An arginine-rich surface poses an awkward problem for a binder: its side chains are charged, long and flexible, and burying one without a partner is costly. At this site on a PadR-like family transcriptional regulator from Clostridia, arginines lie among tyrosines, a tryptophan and a proline-containing loop, so polar and greasy chemistry sit side by side.

Target sequence: MTREPDAHLHVGPVSERLIQAQLLLLLAEKPAHGYELIQRLNEADFADGEVDVATVYRNLRRMDQEGLLDSRWEAGPAGPARRLYTLTPRGRQVLQAWAVEVQQQMERLENFLRRYRVYAGTPDAAKTKADSSKR

The starting design, a 90-residue minibinder with three helices: PSIAEILELLRELLKILEKMVAEEKNGESDDDSPEMDALIDELASILEELKRQFEEKPADPDQRGVFFDKYMEIKVLIEELRELRRRRRQ

Structure prediction before any mutation:
Amino acid sequence: MTREPDAHLHVGPVSERLIQAQLLLLLAEKPAHGYELIQRLNEADFADGEVDVATVYRNLRRMDQEGLLDSRWEAGPAGPARRLYTLTPRGRQVLQAWAVEVQQQMERLENFLRRYRVYAGTPDAAKTKADSSKR
Amino acid sequence: PSIAEILELLRELLKILEKMVAEEKNGESDDDSPEMDALIDELASILEELKRQFEEKPADPDQRGVFFDKYMEIKVLIEELRELRRRRRQ
């Protein structure tokens, strides 16, 4: 089996799996329409690249059905009413639980880096460093 | 059609799809009917035509936001409805 030349293989960034937590946080800061949340997510430095729009709207619908959000129709002068999302007390509790989970993941990542730094002081790591400097 | 008429049609389409999803979840849609699948496809086609018509018009930022919200909400409902029906066939 040939080993593919994955020398530039990237370790994946923190997943967009945290989209619920990100939406809860933004709505805790202020109520918003879905389109505004897309814009605010893209402006936030939570992840590399732009957010998947369909994933956001699917999550908003699910979170509303689960009682994490309230939604109401706001009539506007420019056309039909828009759905405005606000955070419920249950949504605030779930957001707090997410903050605990995010903290735990940070600690696990710190442990990984600590162990990597031990490896990085070995002859094999010095060899790898020399190779990457050719770039 | 005018931008106002397109946005109102989107509101009506959203209401229709919300009802269809609710009926599918409650088991009130009791058959794996090709007629229902054809209706869903027709509604999806109507949505995309309304998008095309909207994109040809000079909309202000508020109108674009309203369009975007309703368009995406409808897309999510169509996806959910198709998934609910697919699970029944399995």

Helix 3 of the binder made most of the contacts, lying across the target's Tyr35, Val53 and Tyr57 and meeting its Arg58, Arg61, Arg82 and Arg83 with acidic side chains. Helix 1 reached the target's Trp73, Pro80 and Arg83.

All structures and outcomes here were computed, with a model's assessment of the interface standing in for any experiment. Each candidate was made from, and compared with, the working design, meaning the best so far. Swaps always refer to the binder.

## Candidate 1: K25E

Lys25, on helix 1, held its positive charge close to the target's Arg61. With K25E, the design was predicted to bind better. The glutamate formed a salt bridge with Arg61, and the binder's Glu80 settled against the same arginine. Turning repulsion into attraction was the likely benefit, and this became the working design.

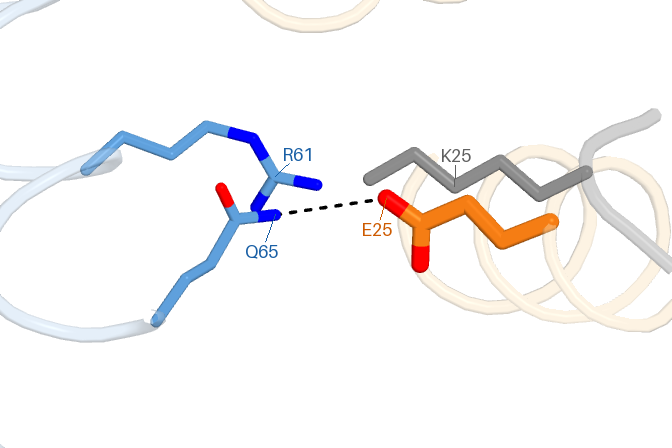
K25E near the target's Arg61 and Gln65, with the old side chain gray, the new one orange and target residues blue. Each close-up shows one of several predicted models, with close polar atoms joined by dashes; the text counts only contacts that most of the models share.

## Candidate 2: R11I+G65A+E73Q

Arg11 on helix 1 grazed the target's Pro80. On helix 3, Gly65 brushed the target's Tyr35 and Arg82, while Glu73 lay against Tyr57 and formed a salt bridge with Arg83. Predicted binding was far worse, and the trio was dropped. Ala65 gained contact with Tyr35, but Ile11 found no steady partner and Gln73 kept only Tyr57. The lost salt bridge was a plausible cause, though the swaps were not separated here.

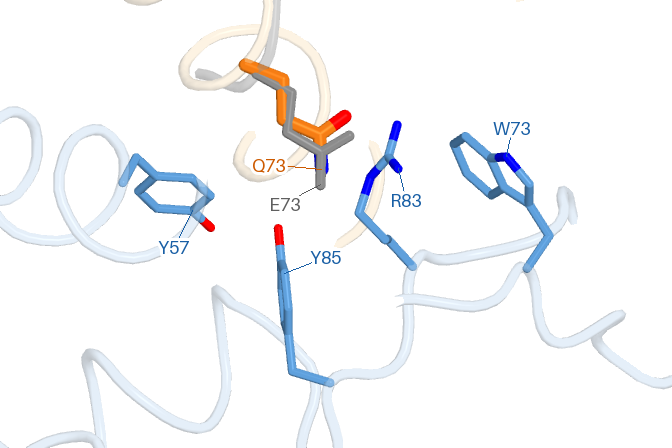
E73Q with the target's Tyr57, Trp73, Arg83 and Tyr85.

## Candidate 3: L7A+L14E+G65A

On helix 1, Leu7 rested on the target's Pro80 and Leu14 on its Trp73; Gly65 only skimmed Tyr35 and Arg82. This combination was predicted to bind better and was carried forward. Ala7 let go of Pro80, but Glu14 paired with Arg83 and Ala65 nestled against Tyr35. The binder's Val66 also reached Pro80, and its Lys70 reached Trp73. Another acid beside Arg83 and a methyl group against a ring could both have helped.

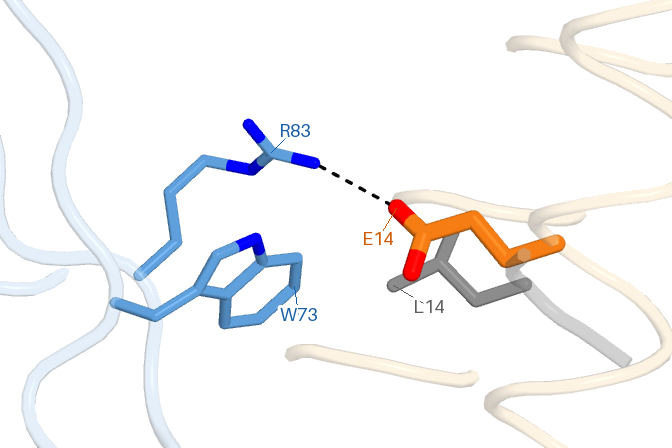
L14E beside the target's Trp73 and Arg83.

## Candidate 4: R11I+E18D

By now Arg11 had no steady target contact, and Glu18, further along helix 1, had only a glancing one with the target's Arg83. The pair was predicted to bind better, giving a new working design. Ile11 and the binder's Ala7 both met the target's Pro80, while Asp18 just reached Arg61. A nonpolar side chain suits a proline ring, and removing an arginine may have eased the approach to a positive surface, but neither swap was tried alone.

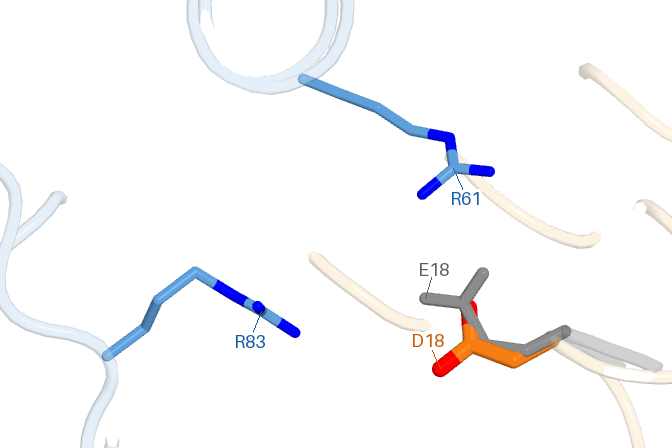
E18D with the target's Arg61 and Arg83.

## Candidate 5: E73Q

The binder's Glu73 lay against the target's Tyr57 and Arg83, forming a salt bridge with the latter. On its own, E73Q was predicted to bind worse and was not kept. Glutamine stayed on Tyr57 but lost Arg83. Since the two side chains are nearly the same shape, the missing charge probably mattered in this setting.

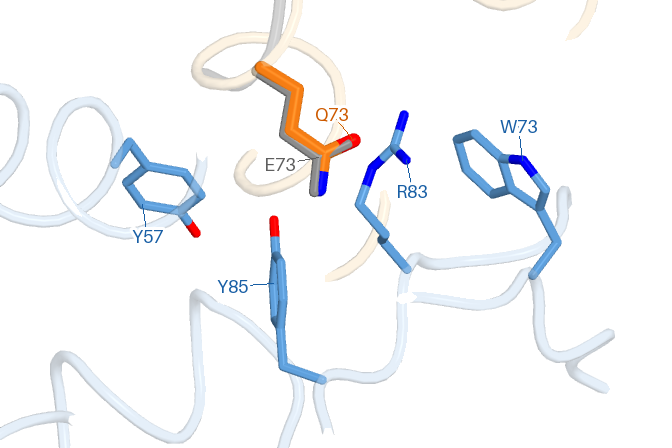
E73Q among the target's Tyr57, Trp73, Arg83 and Tyr85.

## Candidate 6: L13I+E49D

Neither Leu13 on helix 1 nor Glu49 on helix 2 had a steady target contact. The prediction was for worse binding, so the working design stood. The replacements made no steady contacts either, leaving the result unexplained by the interface. Both favor helices less than the originals, which might have unsettled the binder's fold.

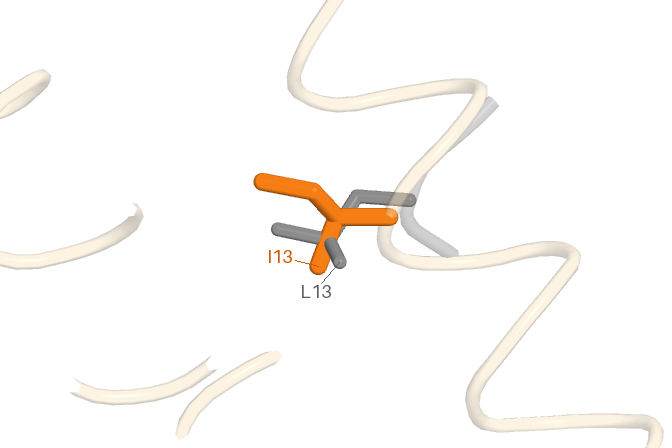
L13I, with no target residue close enough to be drawn.

## Candidate 7: I11Y+E73M+E79K

Ile11 touched the target's Pro80, Glu73 held Tyr57 and Arg83, and Glu79 on helix 3 formed a salt bridge with Arg58. Together, the swaps were predicted to bind far worse and were discarded. Tyr11 merely grazed the target's Trp73, Met73 lay against Trp73 and Arg83, and Lys79 had no steady partner. Giving up acids and adding a lysine plausibly hurt on so positive a surface, though no single swap could be blamed.

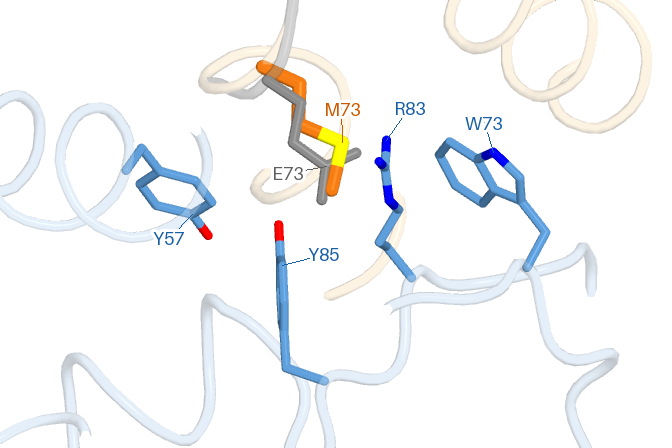
E73M with the target's Tyr57, Trp73, Arg83 and Tyr85.

## Candidate 8: Q63L

Gln63, early in helix 3, made no steady contact with the target. The leucine version was predicted to bind worse and was set aside. Yet Leu63 reached the target's Ala78, and the binder's Phe67 met Pro80. These added contacts did not account for the decline.

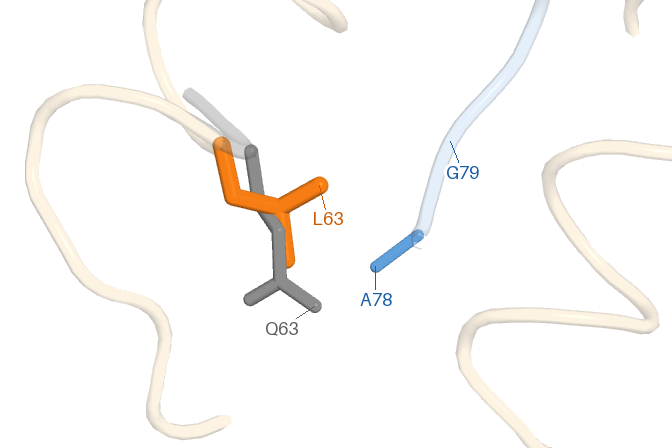
Q63L near the target's Ala78 and Gly79.

## Candidate 9: E49D+K70L

Glu49 had no steady target partner, while Lys70 on helix 3 leaned on the target's Trp73 and hydrogen-bonded to the backbone of Ala81. Predicted binding stayed about the same, and neither swap was adopted. Asp49 remained uninvolved, and Leu70 kept Trp73 but lost the hydrogen bond. The binder's Ala7 and Leu10 moved onto the tryptophan as Glu14 left it, perhaps an even trade.

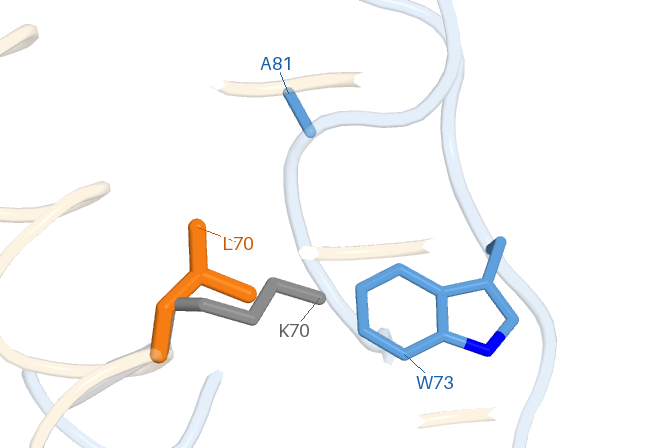
K70L beside the target's Trp73 and Ala81.

## Candidate 10: K57P

Lys57 sat in a binder loop, without a steady target contact. Proline there was predicted to bind worse and was not retained. It found no partner itself, but helix 1 changed its contacts: Ala7 left the target's Pro80, Ile11 met Trp73, and Glu14 traded Trp73 for Arg61. A stiffer loop may have altered how the helices sat.

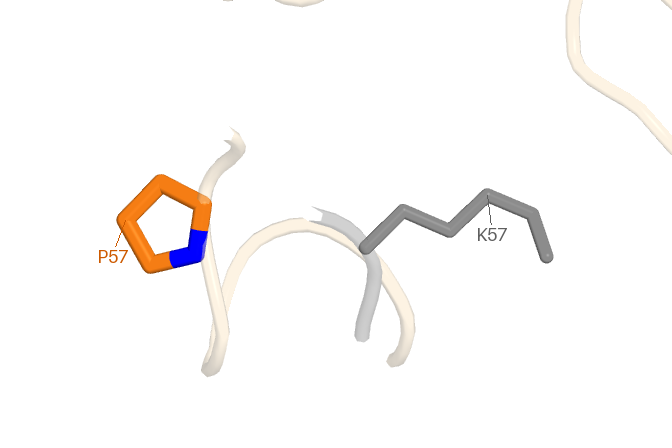
K57P, with the old binder laid onto the new pose and no target residue close enough to be drawn.

## Candidate 11: D60S+E73Q

Asp60 was a loop residue with no steady target contact, and Glu73 engaged the target's Tyr57 and Arg83. This candidate was predicted to bind far worse and went no further. Ser60 stayed out of contact, and Gln73 kept only Tyr57. The binder's Asp69 also lost its salt bridge with Arg82, and Lys70 left Trp73 and sat near the like-charged Arg83. The drop exceeded that of E73Q alone, suggesting that Asp60 contributed indirectly.

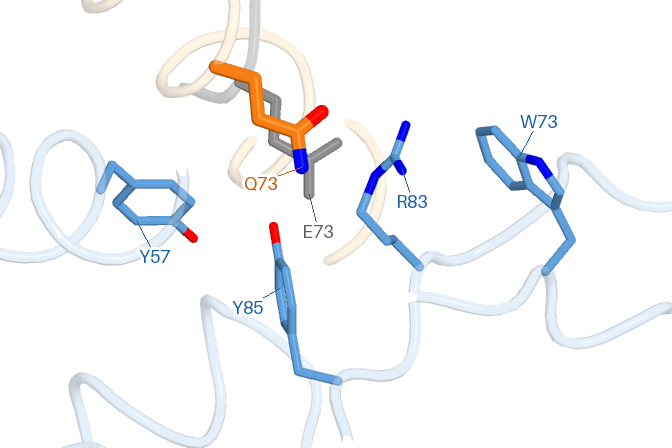
E73Q shown with the target's Tyr57, Trp73, Arg83 and Tyr85.

## Candidate 12: K70L+E73Q

Lys70 contacted the target's Trp73 and Ala81, and Glu73 its Tyr57 and Arg83. With both replaced, predicted binding was essentially unchanged, and the working design stayed. Gln73 touched both old partners and hydrogen-bonded to Arg83, while Leu70 and the binder's Ala7, Leu10 and Ile11 gathered on Trp73. K70L thus seemed to offset E73Q, perhaps because removing a nearby positive charge made the acid less necessary.

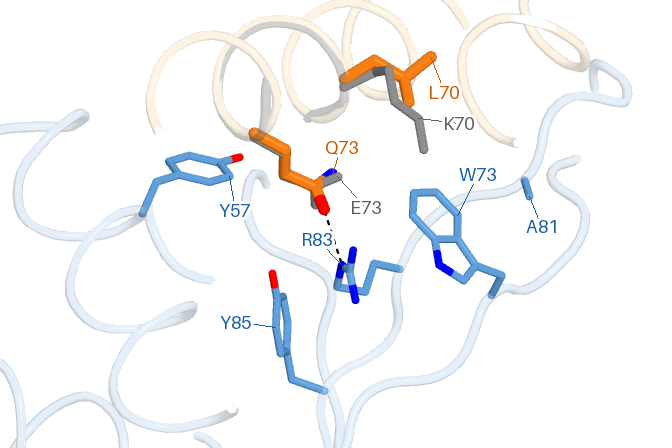
K70L+E73Q with the target's Tyr57, Trp73, Ala81, Arg83 and Tyr85.

## Candidate 13: I11L+E73R

Ile11 rested on the target's Pro80, and Glu73 was paired with Arg83. Far worse binding was predicted, and both swaps were rejected. The model could not place the binder with confidence, so no new contacts could be read. An arginine facing Arg83 would be expected to repel it, although I11L may have contributed.

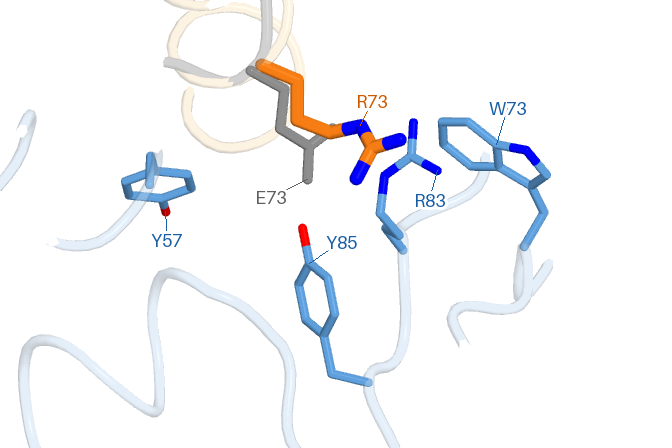
E73R, with the variant laid onto the earlier design's pose, near the target's Tyr57, Trp73, Arg83 and Tyr85.

## Candidate 14: I11G+E73A

These swaps shrank Ile11, which met the target's Pro80, and Glu73, which met Tyr57 and Arg83. The result was predicted to bind far worse and was dropped. No reliable binding arrangement emerged. Such small residues probably could not cover those partners, and glycine may also have weakened helix 1.

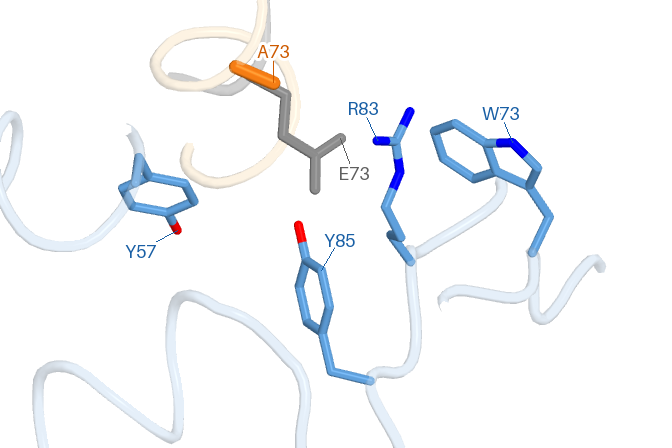
E73A with the target's Tyr57, Trp73, Arg83 and Tyr85.

## Candidate 15: E73P+V76F

Glu73 and Val76, a turn apart on helix 3, shared the target's Tyr57 and touched Arg83 and Arg58, respectively. Predicted binding came out far worse, with the binder's placement uncertain, and neither swap survived. Proline could have disrupted the main binding helix, and phenylalanine may have been too bulky for valine's space.

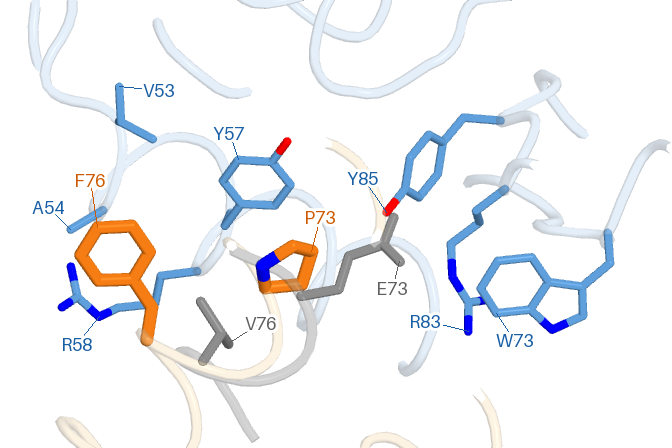
E73P+V76F with target residues including Tyr57, Arg58, Trp73 and Arg83.

## Candidate 16: N26R+K70L+R86A

Asn26 on helix 1 and Arg86 on helix 3 lacked steady target contacts; Lys70 touched the target's Trp73 and Ala81. The candidate was predicted to bind about as well as the working design, which remained in place. Arg26 and Ala86 found no partners, and Leu70 again shared Trp73 with nonpolar residues of helix 1. The outlying swaps appeared to be tolerated.

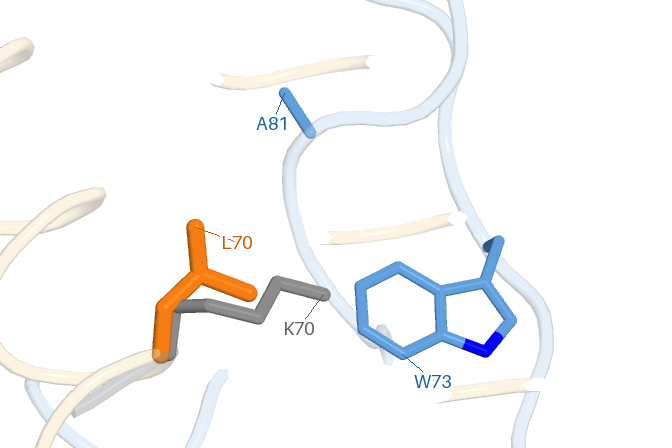
K70L with the target's Trp73 and Ala81.

## Candidate 17: K70L

This time only Lys70 changed, the residue that lay on the target's Trp73 and bonded to the Ala81 backbone. The prediction hardly moved, and lysine stayed. Leu70 lost the hydrogen bond but kept Trp73, joined by the binder's Leu10 and Ile11, while Glu14 left that ring and paired with Arg61. The gains apparently balanced the losses.

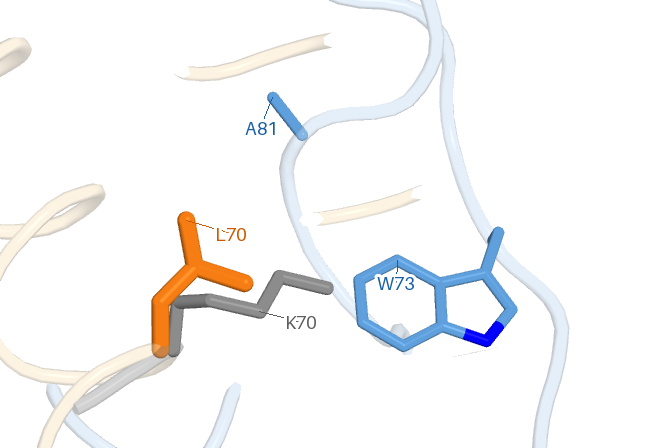
K70L next to the target's Trp73 and Ala81.

## Candidate 18: E80N

Glu80 on helix 3 lay along the target's Arg61 and formed a salt bridge with it. This single swap was predicted to bind far worse and was not taken up. Asn80 made only faint contact with the target's Arg61 and Gln65. Being shorter and neutral, it probably lacked both the reach and the charge that this arginine called for.

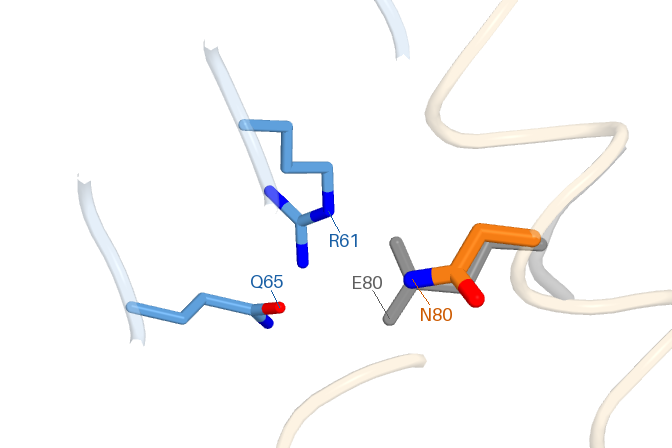
E80N near the target's Arg61 and Gln65.

## Candidate 19: V66E+E73M

Val66 on helix 3 touched the target's Pro80 and Arg82, and Glu73 its Tyr57 and Arg83. Predicted binding was about level, so the working design held. Glu66 lay against Ala81 and Arg82 without a salt bridge, while Met73 spanned Tyr57, Trp73 and Arg83. Broader nonpolar contact, or the added acid, may have compensated for the lost charge pair.

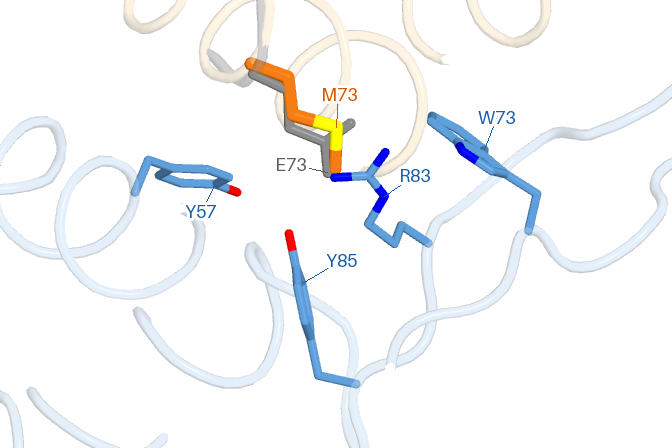
E73M among the target's Tyr57, Trp73, Arg83 and Tyr85.

## The resulting design

The best design overall was candidate 4, carrying L7A+R11I+L14E+E18D+K25E+G65A. It was predicted to bind far better than the start, with a confidently modelled interface.

Final sequence: PSIAEIAELLIELEKILDKMVAEEENGESDDDSPEMDALIDELASILEELKRQFEEKPADPDQRAVFFDKYMEIKVLIEELRELRRRRRQ

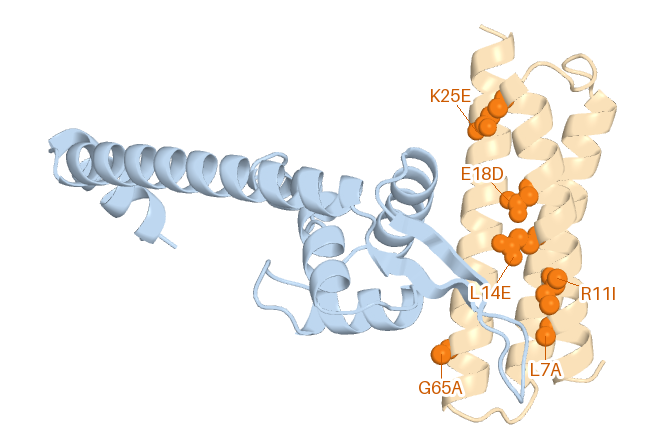
The whole final complex, with the target pale blue, the binder pale orange and side chains that differ from the start as orange spheres.

## What this target wants

The predictions favored acids facing the target's arginines. The binder's Glu80 paired with Arg61, Glu79 with Arg58, Asp69 with Arg82, and Glu14 and Glu73 with Arg83. Single swaps supported glutamate at positions 80 and 73, and glutamate over lysine at 25, although Glu25 made no steady contact in the final model. Position 73 also tolerated glutamine alongside K70L, or methionine alongside V66E.

Between the charges, the modelled interface relied on nonpolar side chains. The binder's Phe68, Met72 and Val76 covered the target's Tyr57 and its neighbors, Ala65 met Tyr35, and Ala7, Ile11 and Val66 surrounded Pro80. Several of these were never varied alone. Against the target's Trp73, lysine and leucine served about equally at position 70.

The predictions argued against positive charges facing the arginines, shortening and neutralizing Glu80, and combinations that put glycine or proline into the binding helices. Extra hydrophobic contact at the edge was no guarantee of better predicted binding, and even residues away from the target were not always free to change.